Substitutions in a nanobody modeled against an ArnR1-like domain

The target is an ArnR1-like winged helix-turn-helix domain-containing protein from Nitrososphaeria.

Target sequence: MDDFNFANKDVQYLADRLLNKLYIESKGDEWISIPIVPLYNKILEQTTEPPDDLLKKHVLQCLAGEGFIEIDHALEEIHITYEGKRYLNKVPSLS

Starting nanobody, numbered sequentially like the target: EVQLVESGGGLVQAGGSLRLSCAASGFTVSDEYSYWYRQAPGKEREWVAAIYFRDITDYADSVKGRFTISRDNSKNTVYLQMNSLKPEDTAVYYCNVLEFTGLFDFDDYWGQGTQVTVSS

Structure prediction before any mutation:
């Protein structure tokens, strides 16, 4: 079995949803930071089996590593970057 | 060589139903992001429906409640069930699949389209 591919798909989808929600909440403004916990709560509202905290943290690290978000660790907030918006433009609607 | 082949289009009267198929070869569609788009003459291509990881789905407002996207992994095929068809649904329907080759990296595949014509 290809465990790497399953891990990537879990991370991929949650990351795309978080990034898209961040874009919506910030109205695409790179200078508007959004608190992480409420953002996750909004995308997971109807989830019957929410991801654990380790996966949530890993998703943030992956998005930041790609340069799609910047993390303010002191405030526990994130904002979208130009590169994050460019990536979202390539992935059709996640609304 | 990757191929997406749409089928199932045709002429149908308003209120009727059609089921479109998008058969994939050269890669596996399970858990990939798959989409249906449509383009009417003289209009821009518009998004219709999406199916994502673990078969989570989403729809354009204009088709919600009438169209259902689905996937059969054993046949490597994505479907669009179209019910309560209206003349404004007349368009060429395109299948689009993003094959993720790594985190945040994908190849973008398109079919050649299938014509749907809804007569009043």

None of these binders was made or tested, and all structures and binding effects are predictions.

In round 1, Phe53→His in CDR2 and Asp108→Ser in CDR3 were modeled together, and the predicted complex was stabilized. Phe53 had rested against the target's Lys9, Asp10 and Tyr13. Histidine kept those contacts and added a hydrogen bond to Asp10, which a phenyl ring cannot donate. Position 108 made no steady contact before or after, and the binder's Leu98 lost touch with target Val91. The new bond is a plausible explanation, although neither substitution was tested alone. Both were carried forward in the new incumbent, the best design so far.

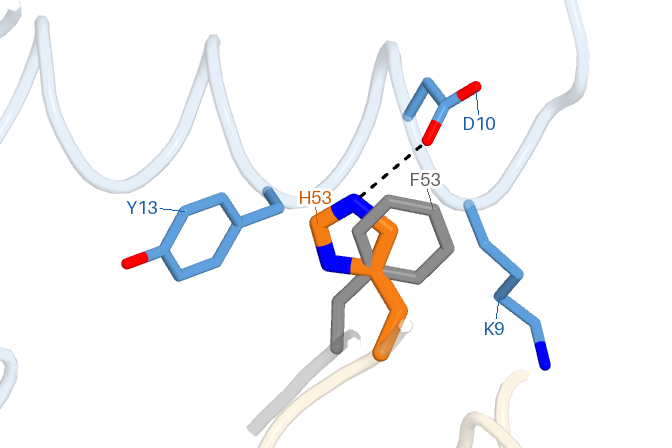
Phe53→His beside target Lys9, Asp10 and Tyr13, with the old side chain gray, the new one orange and target residues blue. Dashes in these pictures mark polar contacts in a single prediction; the text goes by what most predictions agree on, which may be fewer bonds.

With Tyr52→Gly and Gly102→Asp in place in round 2, the binder was expected to bind far worse. Tyr52, in CDR2, had lain against target Tyr13 and Leu94 while hydrogen bonding to the backbone of Ser93, and glycine has no side chain for either job. Gly102, in CDR3, had only grazed target Gln12. The variant could not be placed reliably on the target, and the incumbent stood.

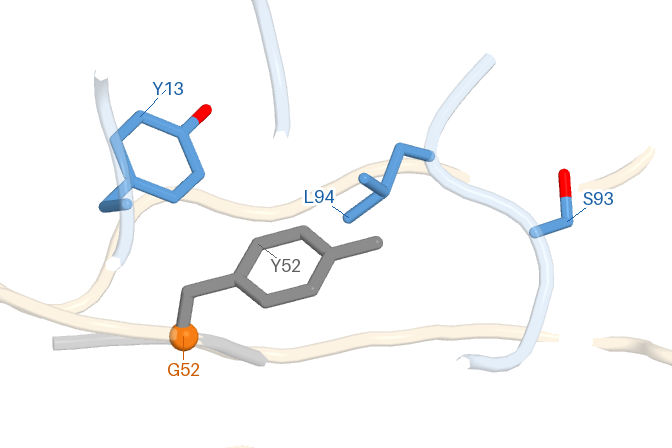
Tyr52→Gly, overlaid on the earlier pose, with target Tyr13, Ser93 and Leu94.

The predicted outcome for round 3, Tyr52→Thr with His53→Tyr, was a large loss against the incumbent. The short threonine hardly reached target Tyr13 and Leu94 and lost the bond to Ser93. Tyr53 still met target Lys9 and Tyr13 but gave up Asp10. The binder also shifted, and its Glu32 lost a salt bridge to target Lys9. Side-chain reach and the placement of hydrogen bond donors probably both matter here.

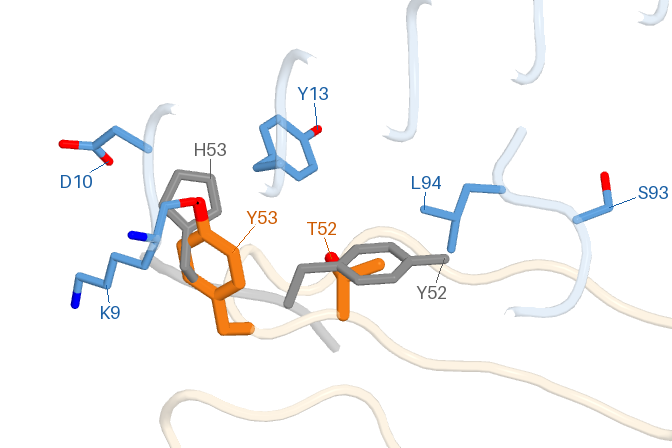
Tyr52→Thr and His53→Tyr with target Lys9, Asp10, Tyr13, Ser93 and Leu94.

Round 4 modeled Ile56→Pro and Phe100→Leu, which appeared to impair binding severely. Ile56, in CDR2, had touched target Tyr13, and Phe100, in CDR3, had covered target Gln12. No dependable binding position emerged. Proline restricts the backbone and leucine lacks a flat aromatic face, so either could have been responsible.

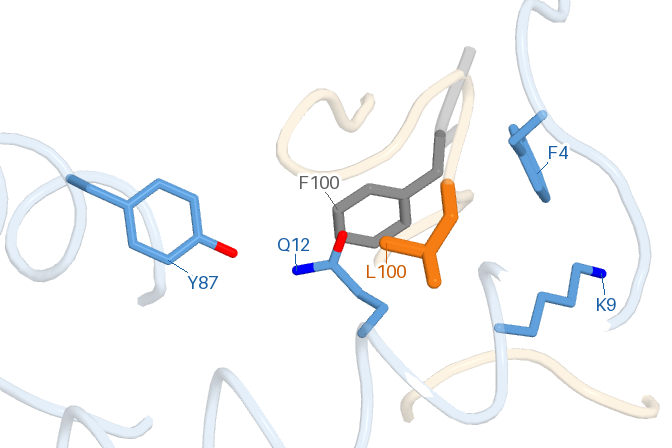
Phe100→Leu with target Phe4, Lys9, Gln12 and Tyr87.

Introduced in round 5, Tyr33→Glu and Phe100→His were a predicted setback. Tyr33, in CDR1, had contacted target Tyr13, Asp16 and Val91, with hydrogen bonds to Asp16 and the Gln12 backbone. Glutamate lost these and put a negative charge near Asp16, while His100 preserved the contact with Gln12. Elsewhere, the binder's Tyr52 and Asp58 reached target Arg17, the latter through a salt bridge, and its Phe106 met target Tyr87. The lost ring and the charge repulsion probably outweighed those additions.

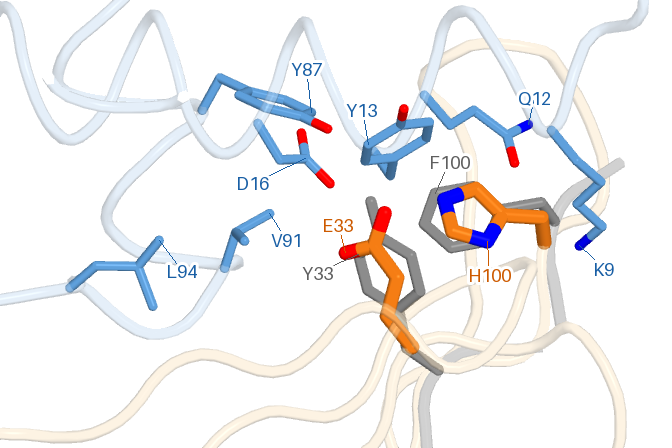
Tyr33→Glu and Phe100→His with target residues including Gln12, Tyr13, Asp16 and Val91.

When Glu32→Phe and Tyr52→Val were modeled in round 6, the complex was strongly destabilized, and its arrangement became uncertain. Phenylalanine cannot replace the salt bridge from CDR1's Glu32 to target Lys9. Valine is hydrophobic, but it has neither the length nor the hydroxyl of Tyr52. The two losses could not be separated.

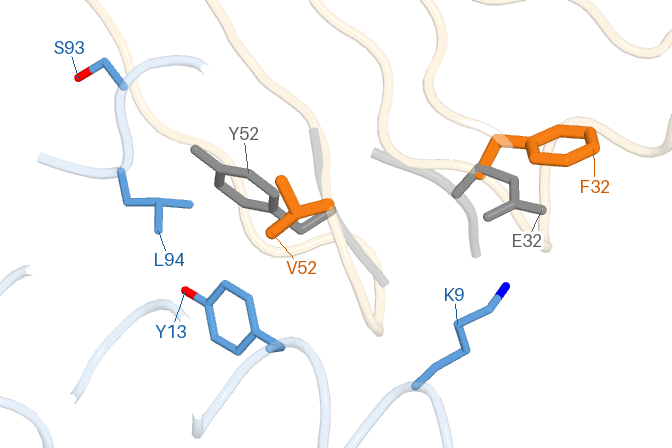
Glu32→Phe and Tyr52→Val, overlaid on the earlier pose, with target Lys9, Tyr13, Ser93 and Leu94.

With Leu103→Thr and Phe104→Arg in CDR3, the binder of round 7 was expected to bind much more weakly. Leu103 had fitted against target Asn8, Val11 and Gln12. Phe104 had occupied a pocket of target Gln12, Ala15, Cys62, Leu63, Glu66, Phe68 and Tyr87, with its backbone hydrogen bonded to Gln12. The variant found no convincing fit. Burying a charge in that largely nonpolar pocket would probably be costly, even beside Glu66, and threonine offers less hydrophobic surface than leucine.

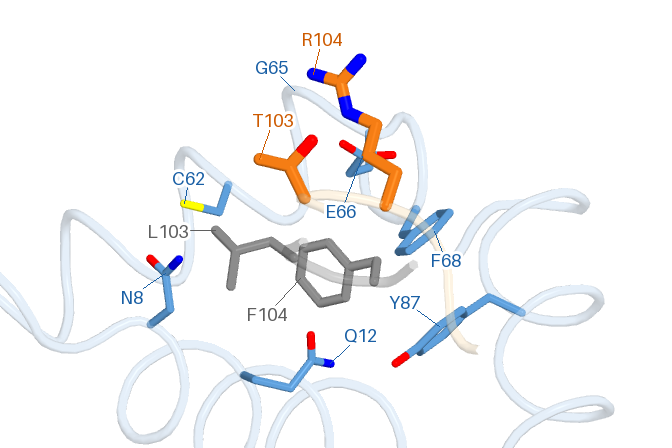
Leu103→Thr and Phe104→Arg, overlaid on the earlier pose, with target residues including Asn8, Gln12, Glu66, Phe68 and Tyr87.

For round 8, His53→Phe with Leu103→Pro, the computed outcome was a heavy loss. The binder docked differently: Phe53 left target Lys9, Asp10 and Tyr13 and merely brushed Gly65, while Pro103 met target Glu66 instead of Asn8, Val11 and Gln12. Because the starting design had accommodated Phe53 at the usual site, distortion of CDR3 by proline is the likelier cause of the move.

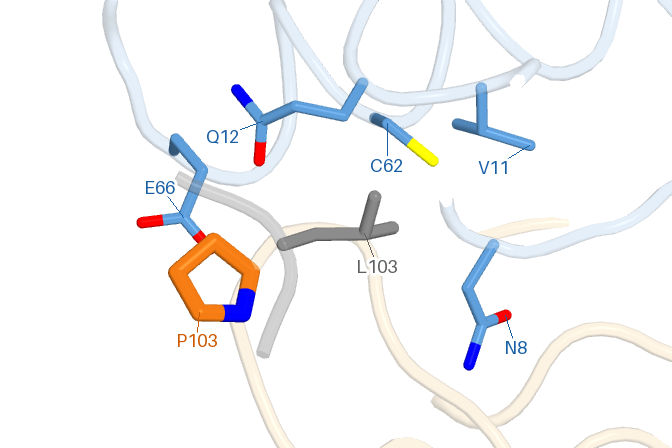
Leu103→Pro with target Asn8, Val11, Gln12, Cys62 and Glu66.

Round 9 modeled Tyr52→Phe and Phe104→Leu, and predicted binding was badly impaired. Phe52 kept target Tyr13 and Leu94 but, lacking the hydroxyl, lost the bond to Ser93. Leu104 kept its backbone bond to target Gln12 and its contacts with Leu63, Glu66, Phe68 and Tyr87, yet no longer nestled against Gln12, Ala15 or Cys62. The binder's Leu103 traded target Asn8 for Cys62, and its Leu98 regained target Val91. These conservative substitutions suggest that a missing hydroxyl, an underfilled pocket or both can be expensive.

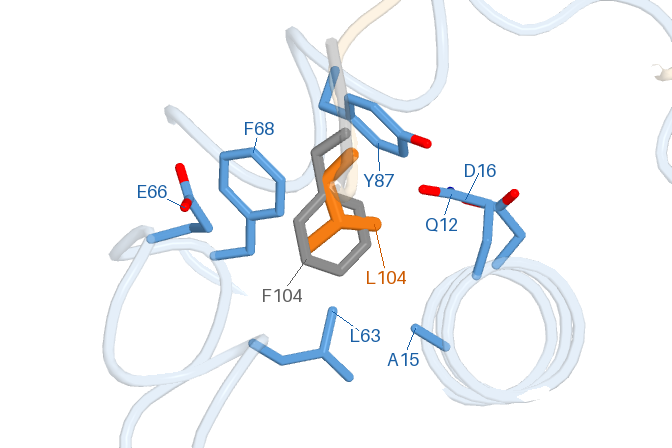
Phe104→Leu with target residues including Gln12, Ala15, Leu63, Phe68 and Tyr87.

Introduced in round 10, Leu103→Tyr and Phe104→Leu were a major setback for predicted binding, leaving no trustworthy docking. Tyrosine may have been too bulky for the space by target Asn8, Val11 and Gln12, and leucine again offered the pocket less than phenylalanine had. Leu104 had now featured in two large losses, though never alone.

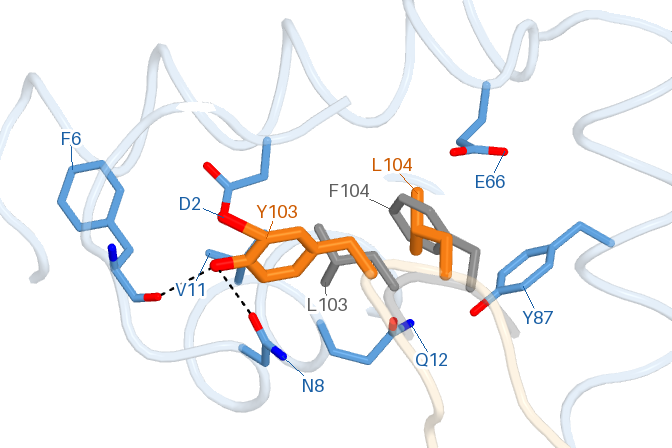
Leu103→Tyr and Phe104→Leu with target residues including Asn8, Val11, Gln12, Glu66 and Tyr87.

When round 11 modeled Tyr33→His and Leu103→Ile, the complex was greatly destabilized. His33 touched only target Gln12, losing both of tyrosine's hydrogen bonds, and Ile103 retained only target Asn8. The binder's Phe104 lost its hold on target Gln12, and its Tyr52 lost target Leu94. New hydrogen bonds, from binder Tyr37 to the target's Ser93 backbone and from the binder's Gly102 backbone to target Gln12, evidently did not compensate. The shorter ring at 33 and the earlier branching at 103 may each have loosened the fit.

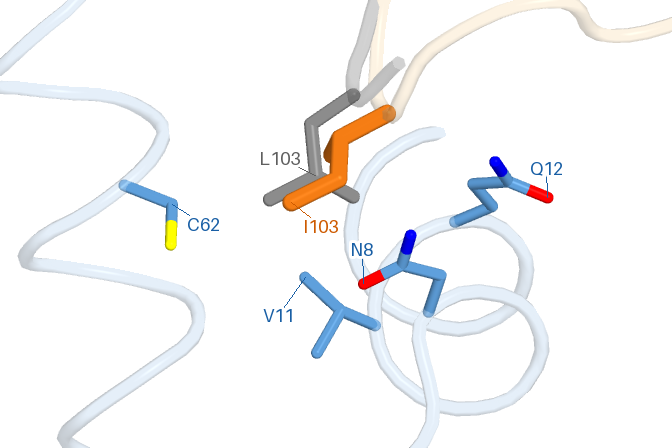
Leu103→Ile with target Asn8, Val11, Gln12 and Cys62.

With Tyr52→Pro and Phe100→Leu in round 12, the binder was expected to bind far less well, and its position was unresolved. Proline could hardly span target Tyr13, Ser93 and Leu94 as tyrosine had, and leucine removed the ring over target Gln12. Both trials of Leu100 included a proline, so its own cost remained unknown.

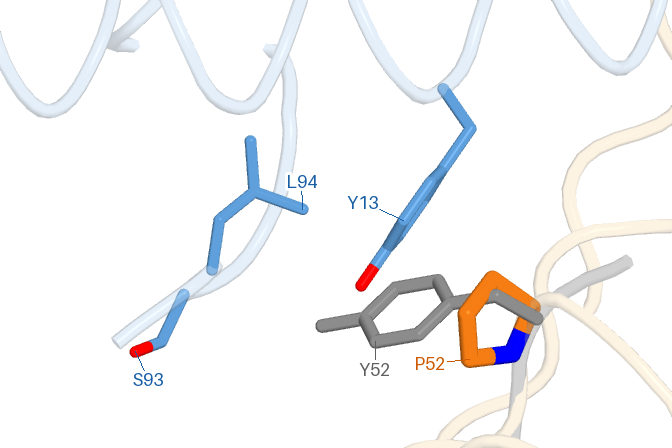
Tyr52→Pro, overlaid on the earlier pose, with target Tyr13, Ser93 and Leu94.

The predicted outcome of Arg54→Gly and Phe100→Trp in round 13 was a steep loss. Glycine removed CDR2's salt bridge to target Asp10, while tryptophan brought a larger ring to the site by target Gln12. With no reliable complex to inspect, lost attraction and crowding were both possible explanations.

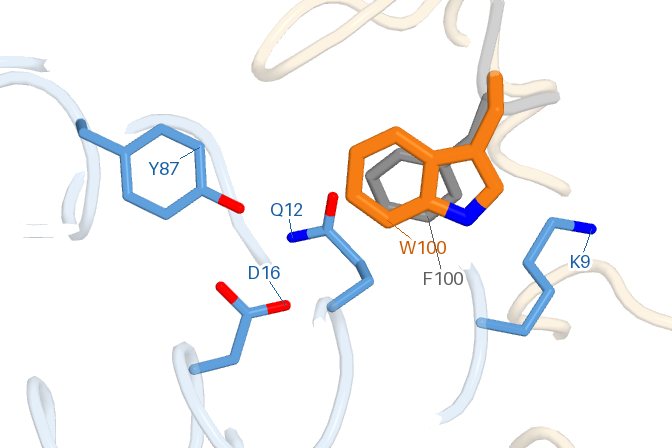
Phe100→Trp, overlaid on the earlier pose, with target Lys9, Gln12, Asp16 and Tyr87.

Round 14 modeled Ile56→Val with Phe100→Trp, which appeared to weaken binding greatly. Again the binder had no well-defined position. Valine trims just one carbon from the side chain touching target Tyr13, so suspicion fell more on tryptophan, shared with the previous round, although it was not isolated.

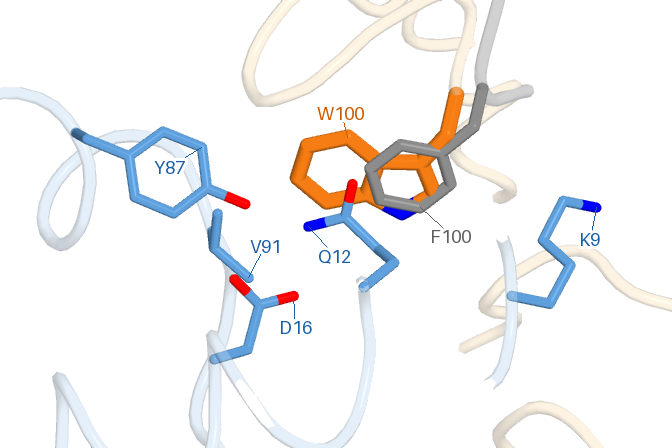
Phe100→Trp, overlaid on the earlier pose, with target Lys9, Gln12, Asp16, Tyr87 and Val91.

Introduced in round 15, Tyr35→Trp and Leu103→Asn were a severe predicted setback. Tyr35, in CDR1, had leaned on target Pro92, where a larger ring might not fit. Asparagine resembles leucine in outline but is polar, probably a poor partner for target Val11. The variant's placement was too uncertain to check either idea.

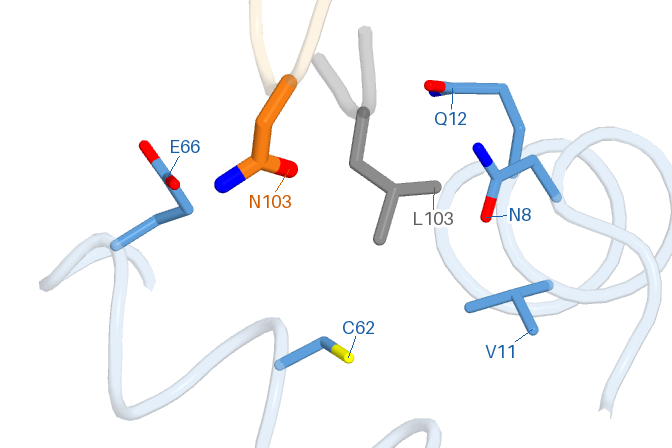
Leu103→Asn, overlaid on the earlier pose, with target Asn8, Val11, Gln12, Cys62 and Glu66.

When Asp31→Asn and Tyr35→Leu were modeled in round 16, the complex was sharply destabilized and had no clear geometry. Asp31, in CDR1, had bonded to target Lys9 through its backbone, which asparagine could also do, so that contact does not explain the result. Losing the negative charge near Lys9, or the ring against target Pro92, might.

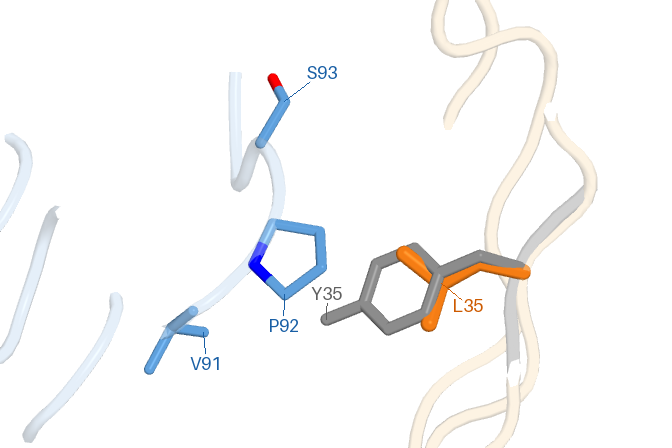
Tyr35→Leu, overlaid on the earlier pose, with target Val91, Pro92 and Ser93.

With Asn96→Leu and Gly102→Arg in CDR3, the binder of round 17 was expected to bind better. Asn96 had scarcely reached target Pro92, whereas leucine settled against it, pairing two nonpolar surfaces. Gly102 had grazed target Gln12, and arginine made only glancing contact with Gln12 and Phe4. Leucine offers the more visible explanation, but the gain belongs to the pair. Both were carried forward.

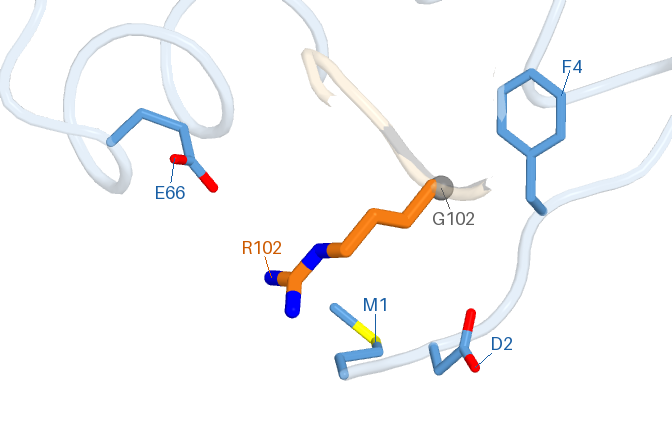
Gly102→Arg with target Met1, Asp2, Phe4 and Glu66.

That design was the best overall, combining Phe53→His, Asn96→Leu, Gly102→Arg and Asp108→Ser. Its interface was modeled with confidence, and its predicted binding was far better than the starting design's.

Final sequence: EVQLVESGGGLVQAGGSLRLSCAASGFTVSDEYSYWYRQAPGKEREWVAAIYHRDITDYADSVKGRFTISRDNSKNTVYLQMNSLKPEDTAVYYCLVLEFTRLFDFDSYWGQGTQVTVSS

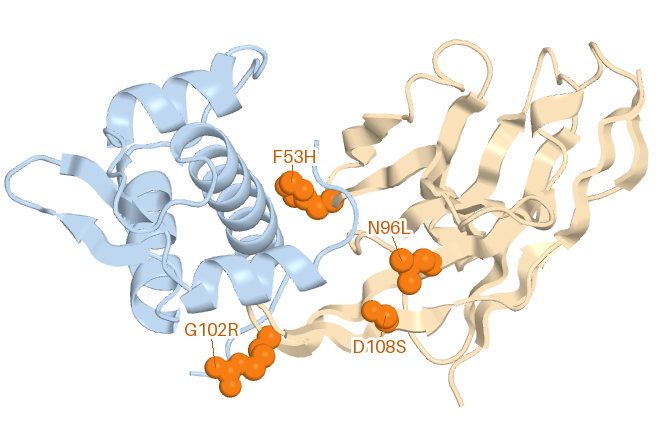
The whole final complex, with the target pale blue, the binder pale orange and side chains that differ from the start as orange spheres.

The predictions favor a binder that matches the charges along the target's helix from Lys9 to Asp16. Binder Glu32 pairs with target Lys9, binder Arg54 and His53 engage target Asp10, and binder Tyr33 hydrogen bonds to target Asp16. Tyr52, with both its ring and its hydroxyl, links target Tyr13 to the loop at Ser93 and Leu94, helped by binder Ile56 against Tyr13.

Elsewhere the predictions favor closely fitted hydrophobic side chains: Phe104 in the pocket around target Ala15, Leu63, Phe68 and Tyr87, Leu103 by target Val11, Phe100 over target Gln12, and Tyr35 and Leu96 against target Pro92. They argue against acid near target Asp16, charge in the pocket, proline in the contacting loops, and shrinking Tyr52 or resizing the rings at 35, 100 and 104. Since every substitution came with a partner, these preferences are inferences from pairs.